Engineer: An arginine sits beside a tryptophan in a loop of our target, a Streptomyces peptidase inhibitor family I36 protein. The binder is an antibody Fv.

The target is: MAATGLVALSAGPAAADGCSGWRCEWTFYNNRIEVDNGPNQAGNQSWVWVYDGNADGSAIGAYIQWKSSLTYSDQIDDNGSGNSGKAVTHTEDVLRVKFCFYENGVRVDCEDGPWRYAS

The starting design is: VH: EVQLVESGGGLVQPGGSLRLSCAASGFTFSDYEMNWVRQAPGKGLEWVGEILIEAKFGTTHYAESVKGRFTISRDDSKNSLYLQMNSLKTEDTAVYYCARRAFGGGDYSSFDHGLDPWGQGTTVTVSS VL: DIVMTQTPLSLSVTPGQPASISCKSSQSLVDSNGENALNWVLQKPGQSPQRLIYEASKRASGVPDRFSGSGSGTDFTLKISRVEAEDVGVYYCMQGRSKATFGQGTKLEIK

The two are predicted to dock like this:
Amino acid sequence: MAATGLVALSAGPAAADGCSGWRCEWTFYNNRIEVDNGPNQAGNQSWVWVYDGNADGSAIGAYIQWKSSLTYSDQIDDNGSGNSGKAVTHTEDVLRVKFCFYENGVRVDCEDGPWRYAS
Amino acid sequence: EVQLVESGGGLVQPGGSLRLSCAASGFTFSDYEMNWVRQAPGKGLEWVGEILIEAKFGTTHYAESVKGRFTISRDDSKNSLYLQMNSLKTEDTAVYYCARRAFGGGDYSSFDHGLDPWGQGTTVTVSS
Amino acid sequence: DIVMTQTPLSLSVTPGQPASISCKSSQSLVDSNGENALNWVLQKPGQSPQRLIYEASKRASGVPDRFSGSGSGTDFTLKISRVEAEDVGVYYCMQGRSKATFGQGTKLEIK
């Protein structure tokens, strides 16, 4: 269902800002998402790290579209007030992410603007 | 005071091995990504590699010139960074510095991607 | 890897005169928040490297205001408005966008 976005990508920028090699990093109001689509020791295709840097009531997460399946997932920094963020390994490479806000595990809003494409 | 102190340098023959240590103090070591940088005699600075925090699975990256021969590790309980150097070559002769990525703890309110502070260095000499 | 190219490689300056060092990167150093991941580092004779400038233009703590950094994207400049004797050493630009690669260094000497 990202076909409309994929058609636009065939005419525009192929890679999003924030990437060098397989490693990508983005920031939005003191929140951070990092993605690594490179090989890792666990045999996984990627990892995603999400950091909620604000003390507001809403949790921050990454809304992820996967490169192979084109399906979507949410990864939330649910470490509470922890300062180390939340990292998870995944079996697919990341196509793109958005910063989104979550209440009780439910996505309630997302950043405006274009998706942030991984490499 | 934030400090980094390298040790373990010395004279070694080509093909040999050596393990460098970097002792950290004055900051929460486990919250910071760490780097090794070297400087051959009379030459410029060359990045050797980095190790990320445990929350990012301790992921390591290496310069092509050392990949497969050098291994970076850390022990957060001892506030220590390590560089295991195997299959050493004469071109590995250098002063080796450890350096901290300037921001840490996941606090990205400042985009300080630089290296600060630097240690005082430890000298490795690889010769017959 | 991002390649950093520094010019000149050597600079001999009369005290009180300005100095300027150029640094170019093979890829943009602008991060996703619009900041430049470019640092200037000084290594004085016999000492370890110390940071002068971060985010292309911000002076590190304790660095005199005669040091200024400018530039964006791939082109950066370090300027010293009036060179002093204690400014002798080798100046490196360094990118922190991906890994940490350095320019070749610019040796500053007093004429």

Analyst: Structures and the effects of swaps alike are computed, not measured. Numbering is sequential along each chain, and binder residues carry a VH or VL label. The baseline is the best design so far, initially the start, which has no reliable pose.

Engineer: Is VH p.Lys56Ile/p.Asp107Tyr/p.Tyr108His favourable for binding?

Analyst: No, it is predicted to be unfavourable. These swaps remove a charge each from CDR-H2 and CDR-H3 and shrink an aromatic ring. Neither design docks convincingly, so contacts cannot explain the decline. The start stays.

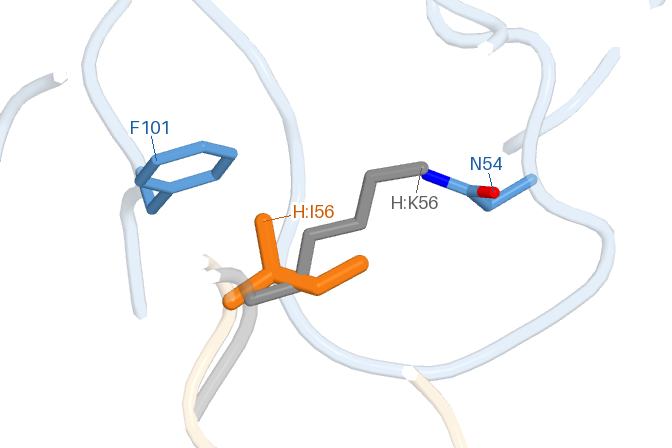
VH p.Lys56Ile near target Asn54 and Phe101, with the old binder overlaid on the new pose, the old side chain gray, the new orange and the target blue. These views use one predicted model apiece and draw its polar contacts as dashes; the text follows the consensus of the predictions, so the two can differ.

Engineer: Is VH p.Phe111Asp with VL p.Ser98Ala/p.Lys99Pro an improvement over the baseline?

Analyst: Yes, a predicted improvement, and it becomes the baseline. A credible pose appears, with VH Asp111 in CDR-H3 forming a salt bridge to target Arg32, though close to the like charge of target Glu25. The two CDR-L3 residues make no steady contact. Proline may stiffen that loop, but no single swap can take the credit.

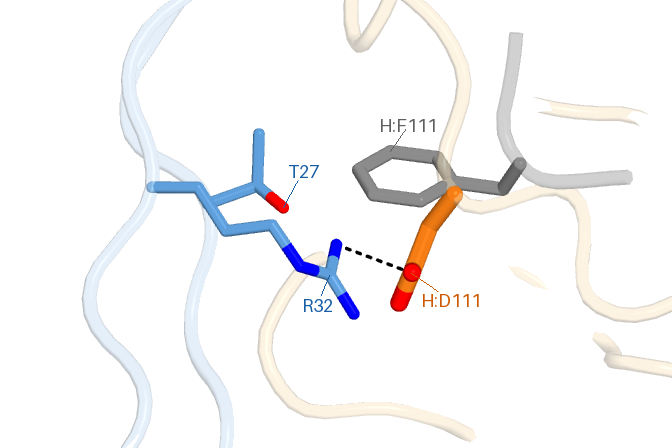
VH p.Phe111Asp with target Thr27 and Arg32.

Engineer: If we make VH p.Ser109Ile/p.Asp111Phe with VL p.Asp31Leu, do we lose affinity?

Analyst: No, predicted affinity rises, and all three carry forward. VH Ile109 packs against target Asn30, replacing a backbone hydrogen bond. The restored VH Phe111 rests on target Thr27, giving up both the salt bridge and the nearby repulsion. VL position 31 has no steady contact either way, and VL Asn33 leaves target Thr27. Nonpolar packing may suit this patch better than charge.

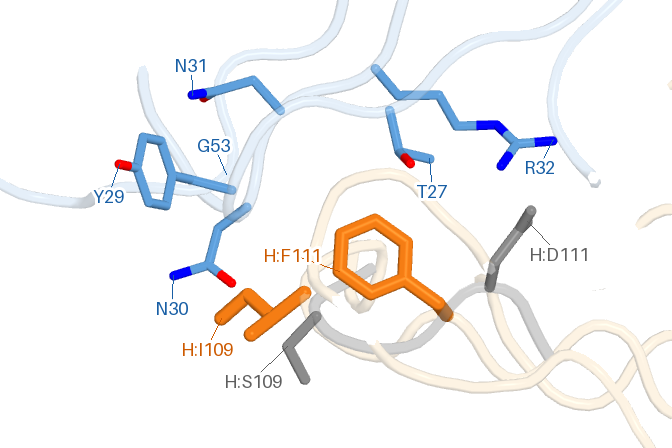
VH p.Ser109Ile/p.Asp111Phe with target Thr27, Asn30 and Arg32.

Engineer: VH p.Glu33Trp/p.Ile53Tyr/p.Tyr108Phe would impair recognition. True?

Analyst: True, predicted recognition is badly impaired, with no dependable pose. In the baseline, VH Glu33 in CDR-H1 pairs with target Arg23, VH Tyr108 lies against target Trp49, Tyr51 and Ser84, and VH Ile53 has no steady partner. Losing the salt bridge is a plausible cause, but the swaps are not separated here.

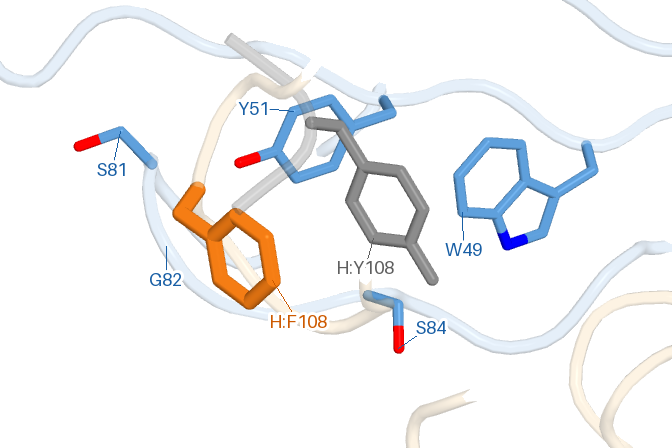
VH p.Tyr108Phe overlaid on the earlier pose, with target Trp49, Tyr51 and Ser84.

Engineer: Does VH p.Ile53Gln/p.Ala55Tyr with VL p.Asn33Phe do anything to binding?

Analyst: Not really, it is predicted to be neutral, so the baseline stays. VH Tyr55 packs against target Trp49 and Ser84, where alanine only grazes the surface, and VL Phe33 reaches target Thr27. VH position 53 still has no steady contact. Extra aromatic packing does not automatically make a better design.

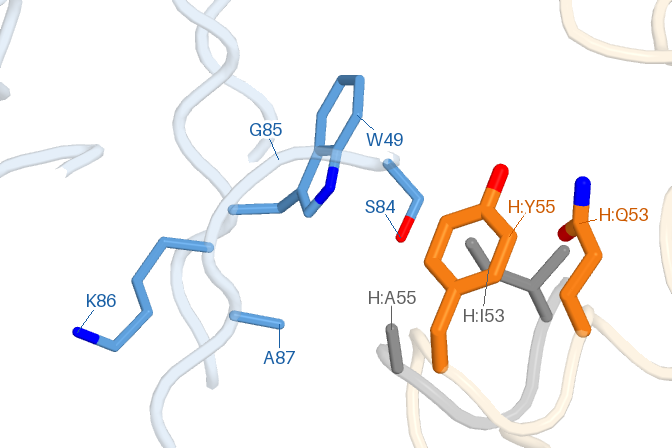
VH p.Ile53Gln/p.Ala55Tyr with target Trp49, Ser84 and Ala87.

Engineer: Is VH p.Gly106Leu/p.Asp107Leu/p.Phe111Asn a favourable change?

Analyst: No, it is predicted to be highly unfavourable, and the pose becomes uncertain. In the baseline, VH Gly106 brushes target Tyr51, VH Asp107 has no steady contact, and VH Phe111 covers target Thr27. Either removing that ring or restricting the flexible glycine position could unsettle CDR-H3.

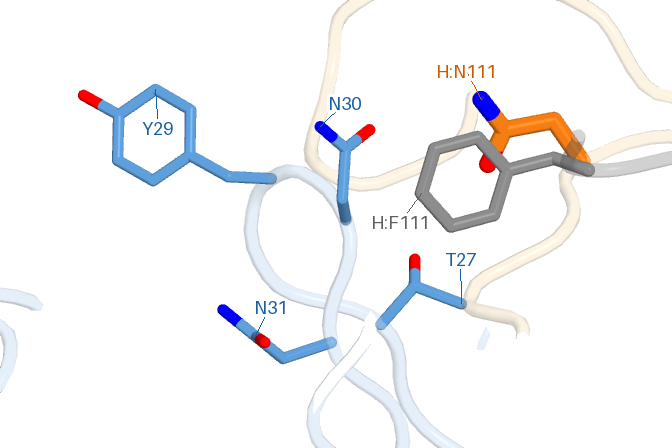
VH p.Phe111Asn overlaid on the earlier pose, with target Thr27, Tyr29 and Asn30.

Engineer: Does the VH p.Thr59Ser mutant improve on the baseline?

Analyst: No, the prediction is a large step backward, without a reliable pose. VH Thr59 in CDR-H2 hydrogen-bonds to target Trp47. Serine keeps the hydroxyl but lacks the methyl, which suggests that threonine's branching holds the bond or the loop in position.

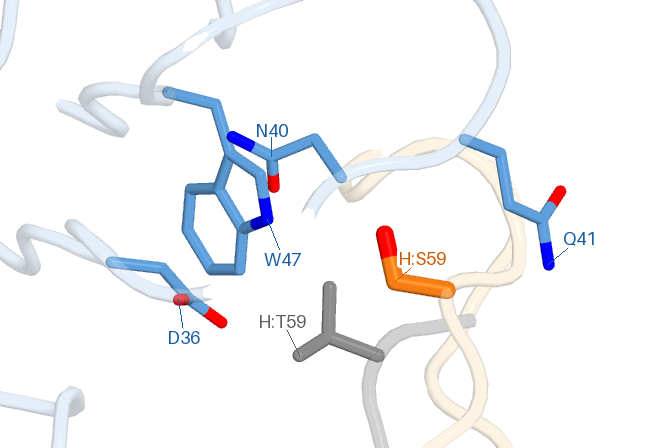
VH p.Thr59Ser with target Asp36, Gln41 and Trp47.

Engineer: Does VH p.Glu33Pro cost us affinity?

Analyst: Yes, predicted affinity falls sharply, and no trustworthy pose remains. Proline cannot replace the salt bridge to target Arg23. This lone swap shows that the position matters, although backbone distortion may add to the loss of charge.

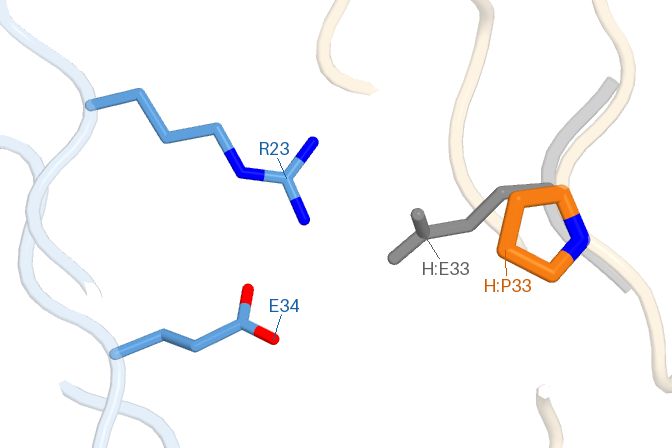
VH p.Glu33Pro overlaid on the earlier pose, with target Arg23 and Glu34.

Engineer: VH p.Ile53Tyr/p.Lys56Met with VL p.Arg97Lys would impair recognition. True?

Analyst: True, modelled recognition suffers greatly, and the placement is unresolved. VH Lys56 normally lies along target Trp47 and Trp49 and pairs with target Glu34, despite the like charge of target Arg23 nearby. Methionine offers similar length without the charge. VH Ile53 has no steady contact and VL Arg97 only skims target Gly18 and Glu25, so the lost salt bridge is a suspect, though unproven.

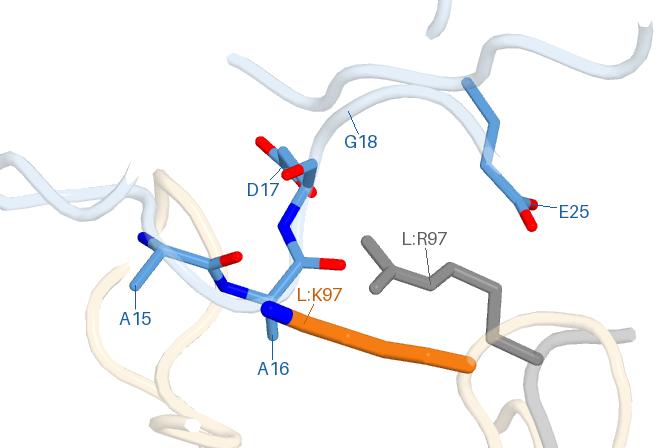
VL p.Arg97Lys overlaid on the earlier pose, with target Asp17, Gly18 and Glu25.

Engineer: Does VH p.Phe57Leu with VL p.Ser32Tyr/p.Arg97Lys affect binding at all?

Analyst: Yes, it greatly weakens predicted binding. VH Phe57 spans target Ala42, Trp47, Ala87 and Thr89, of which leucine keeps only Ala87. VL Tyr32 packs against target Thr27 and VL Lys97 pairs with target Glu25, but the pose shifts, parting VH Glu33 from target Arg23 and VH Phe111 from target Thr27. The local gains apparently fail to cover those losses.

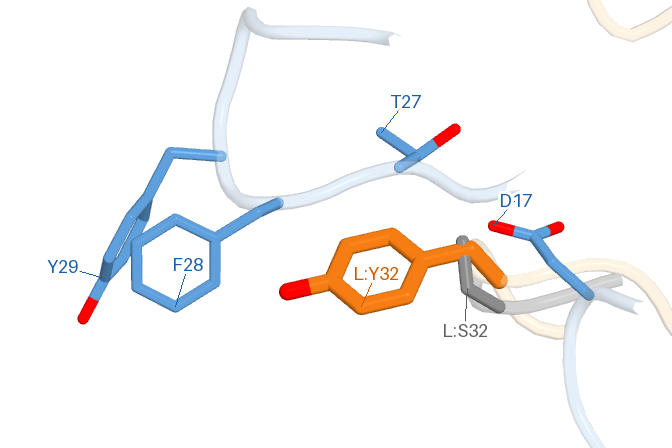
VL p.Ser32Tyr with target Asp17, Thr27 and Phe28, the old binder overlaid on the new pose.

Engineer: Is VL p.Ser32Tyr favourable by itself?

Analyst: No, it is predicted to be very unfavourable, leaving no convincing pose. This CDR-L1 serine lightly touches target Asp17 and Thr27, and there may be no room for a ring unless the binder moves. This swap could account for the previous decline without the other two.

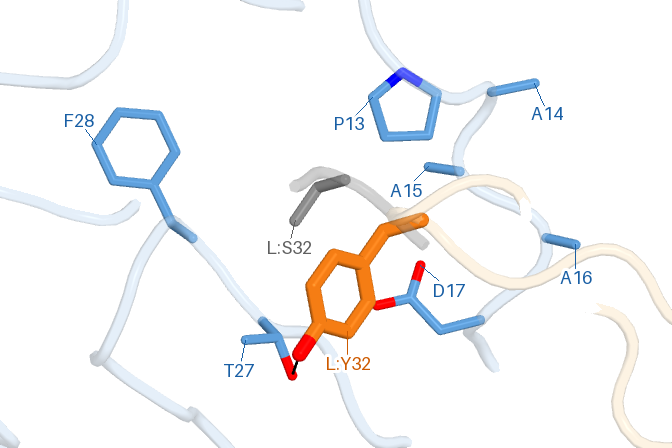
VL p.Ser32Tyr with target Ala16, Asp17 and Thr27.

Engineer: Is the VH p.Gly106Trp mutant better than the baseline?

Analyst: No, it is computed to be far worse. Glycine just reaches target Tyr51, whereas tryptophan settles against target Ser84 in a shifted pose. VL Arg97 gains target Cys19, but VH Ile109 loses target Asn30. As with the leucine mutant, the loop may need glycine's small size or flexibility.

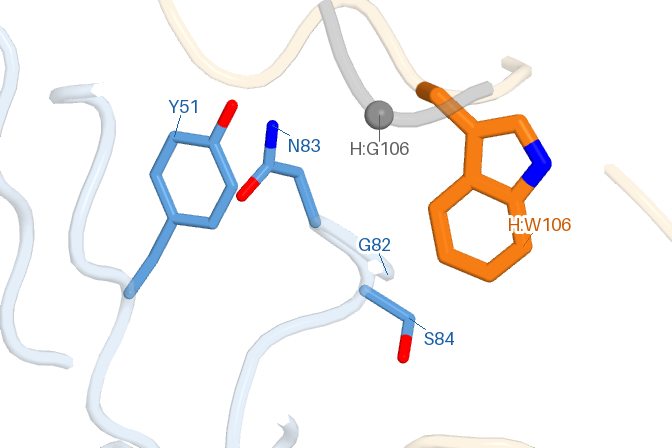
VH p.Gly106Trp with target Tyr51, Asn83 and Ser84.

Engineer: If we make VH p.Glu33Gln/p.Ala55Asp/p.Lys56Met, do we lose affinity?

Analyst: Yes, expected affinity drops steeply, and the docking is unreliable. The mutant neutralises the partners of both target Arg23 and Glu34, and adds an acid where VH Ala55 brushes target Trp49 and Ala87. That fits a need for complementary charges, without showing which swap hurts most.

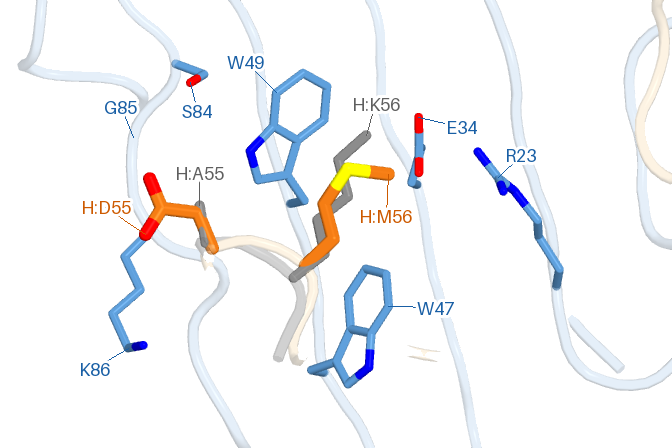
VH p.Ala55Asp/p.Lys56Met overlaid on the earlier pose, with target Arg23, Glu34, Trp47 and Trp49.

Engineer: VH p.Leu52Asn would impair recognition. True?

Analyst: Not true; predicted recognition improves greatly, and this becomes the baseline. The CDR-H2 leucine presses on target Arg23 and Trp47, while asparagine only grazes the latter. Elsewhere, VH Glu50 gains packing with target Trp22, VH Ile109 reaches target Thr27, and VL Ala98 bonds backbone to backbone with target Gly21. VH Lys56 is also no longer close to target Arg23. A smaller, polar residue among these charges seems to let the whole interface seat better.

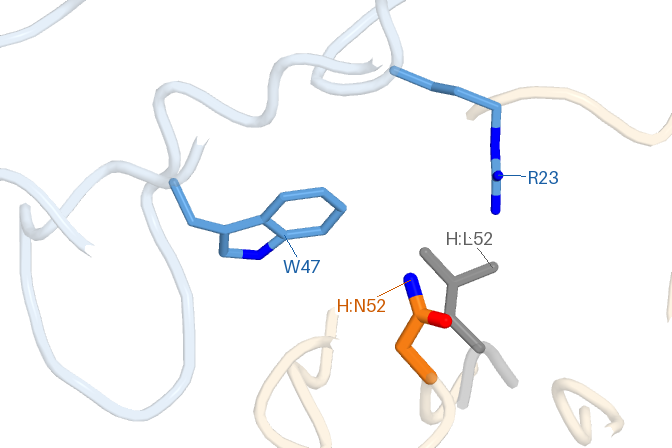
VH p.Leu52Asn with target Arg23 and Trp47.

Engineer: Does VH p.Tyr108Leu change binding at all?

Analyst: Not really, the prediction is neutral, and tyrosine stays. Leucine covers the same target Trp49, Tyr51 and Ser84, and VH Ile109 picks up a backbone hydrogen bond to target Arg32 as VH position 108 loses its own. Hydrophobic bulk appears sufficient here, without a ring or hydroxyl.

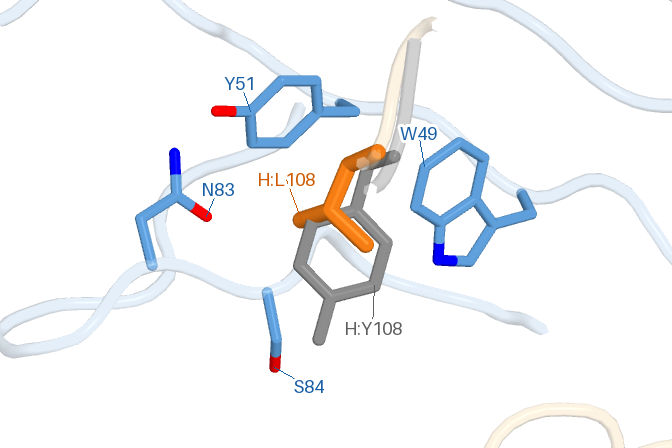
VH p.Tyr108Leu with target Trp49, Tyr51 and Ser84.

Engineer: Would you call VH p.Glu33Tyr/p.His113Asn with VL p.Val30Glu favourable?

Analyst: No, it is predicted to be strongly unfavourable, with no settled pose. It removes the acid facing target Arg23, along with VH His113, which lies against that arginine and hydrogen-bonds to target Glu25. It also puts an acid where VL Val30 skims target Asp17. Any of these could contribute.

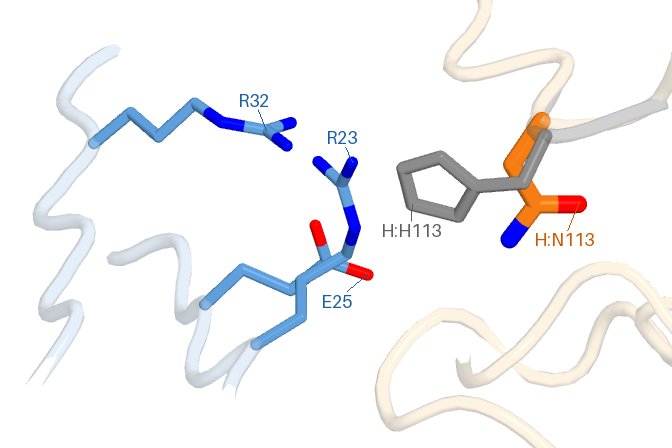
VH p.His113Asn overlaid on the earlier pose, with target Arg23, Glu25 and Arg32.

Engineer: Is VH p.Ala55Val an improvement over the baseline?

Analyst: No, it is predicted to be on par, so alanine stays. Alanine grazes target Ala87, and valine adds only glancing contacts with target Trp49, Ser84 and Gly85. As the tyrosine mutant also suggests, this position seems to accept uncharged bulk without rewarding it.

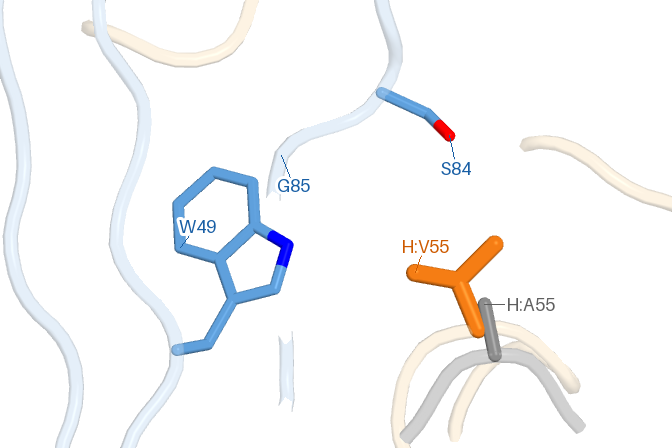
VH p.Ala55Val with target Trp49, Ser84 and Gly85.

Engineer: Which design ranks highest overall?

Analyst: The one carrying VH p.Leu52Asn/p.Ser109Ile and VL p.Asp31Leu/p.Ser98Ala/p.Lys99Pro. It is predicted to be far better than the start, with a confidently modelled interface.

Its sequence is: VH: EVQLVESGGGLVQPGGSLRLSCAASGFTFSDYEMNWVRQAPGKGLEWVGEINIEAKFGTTHYAESVKGRFTISRDDSKNSLYLQMNSLKTEDTAVYYCARRAFGGGDYISFDHGLDPWGQGTTVTVSS VL: DIVMTQTPLSLSVTPGQPASISCKSSQSLVLSNGENALNWVLQKPGQSPQRLIYEASKRASGVPDRFSGSGSGTDFTLKISRVEAEDVGVYYCMQGRAPATFGQGTKLEIK

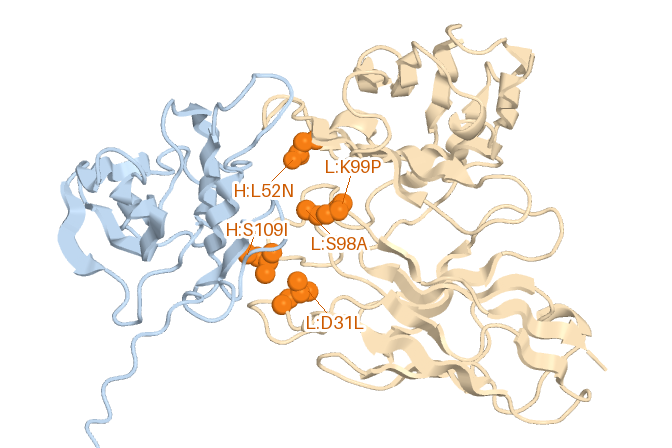
The whole final complex, target pale blue and binder pale orange, with side chains that differ from the start as orange spheres.

Engineer: What does this target want from a binder?

Analyst: The predictions favour matched charges: acids at VH 33 and 50 for target Arg23, lysine at VH 56 for target Glu34, and VL Arg97 for target Glu25, which VH His113 also hydrogen-bonds.

Around these, they favour nonpolar packing. VH Phe57 lies on target Trp47, with VH Thr59 supplying a hydrogen bond. Tyrosine or leucine at VH 108 covers target Trp49 and Tyr51, and VH Ile109 and Phe111 cover target Thr27. VL Ala98 and Pro99 join framework VH Trp47 and His61 around target Trp22.

They also favour modest size in places: asparagine over leucine at VH 52, glycine at VH 106 and serine at VL 32. Avoid large rings at those last two positions, trimming VH Thr59 to serine, and removing the salt-bridging charges.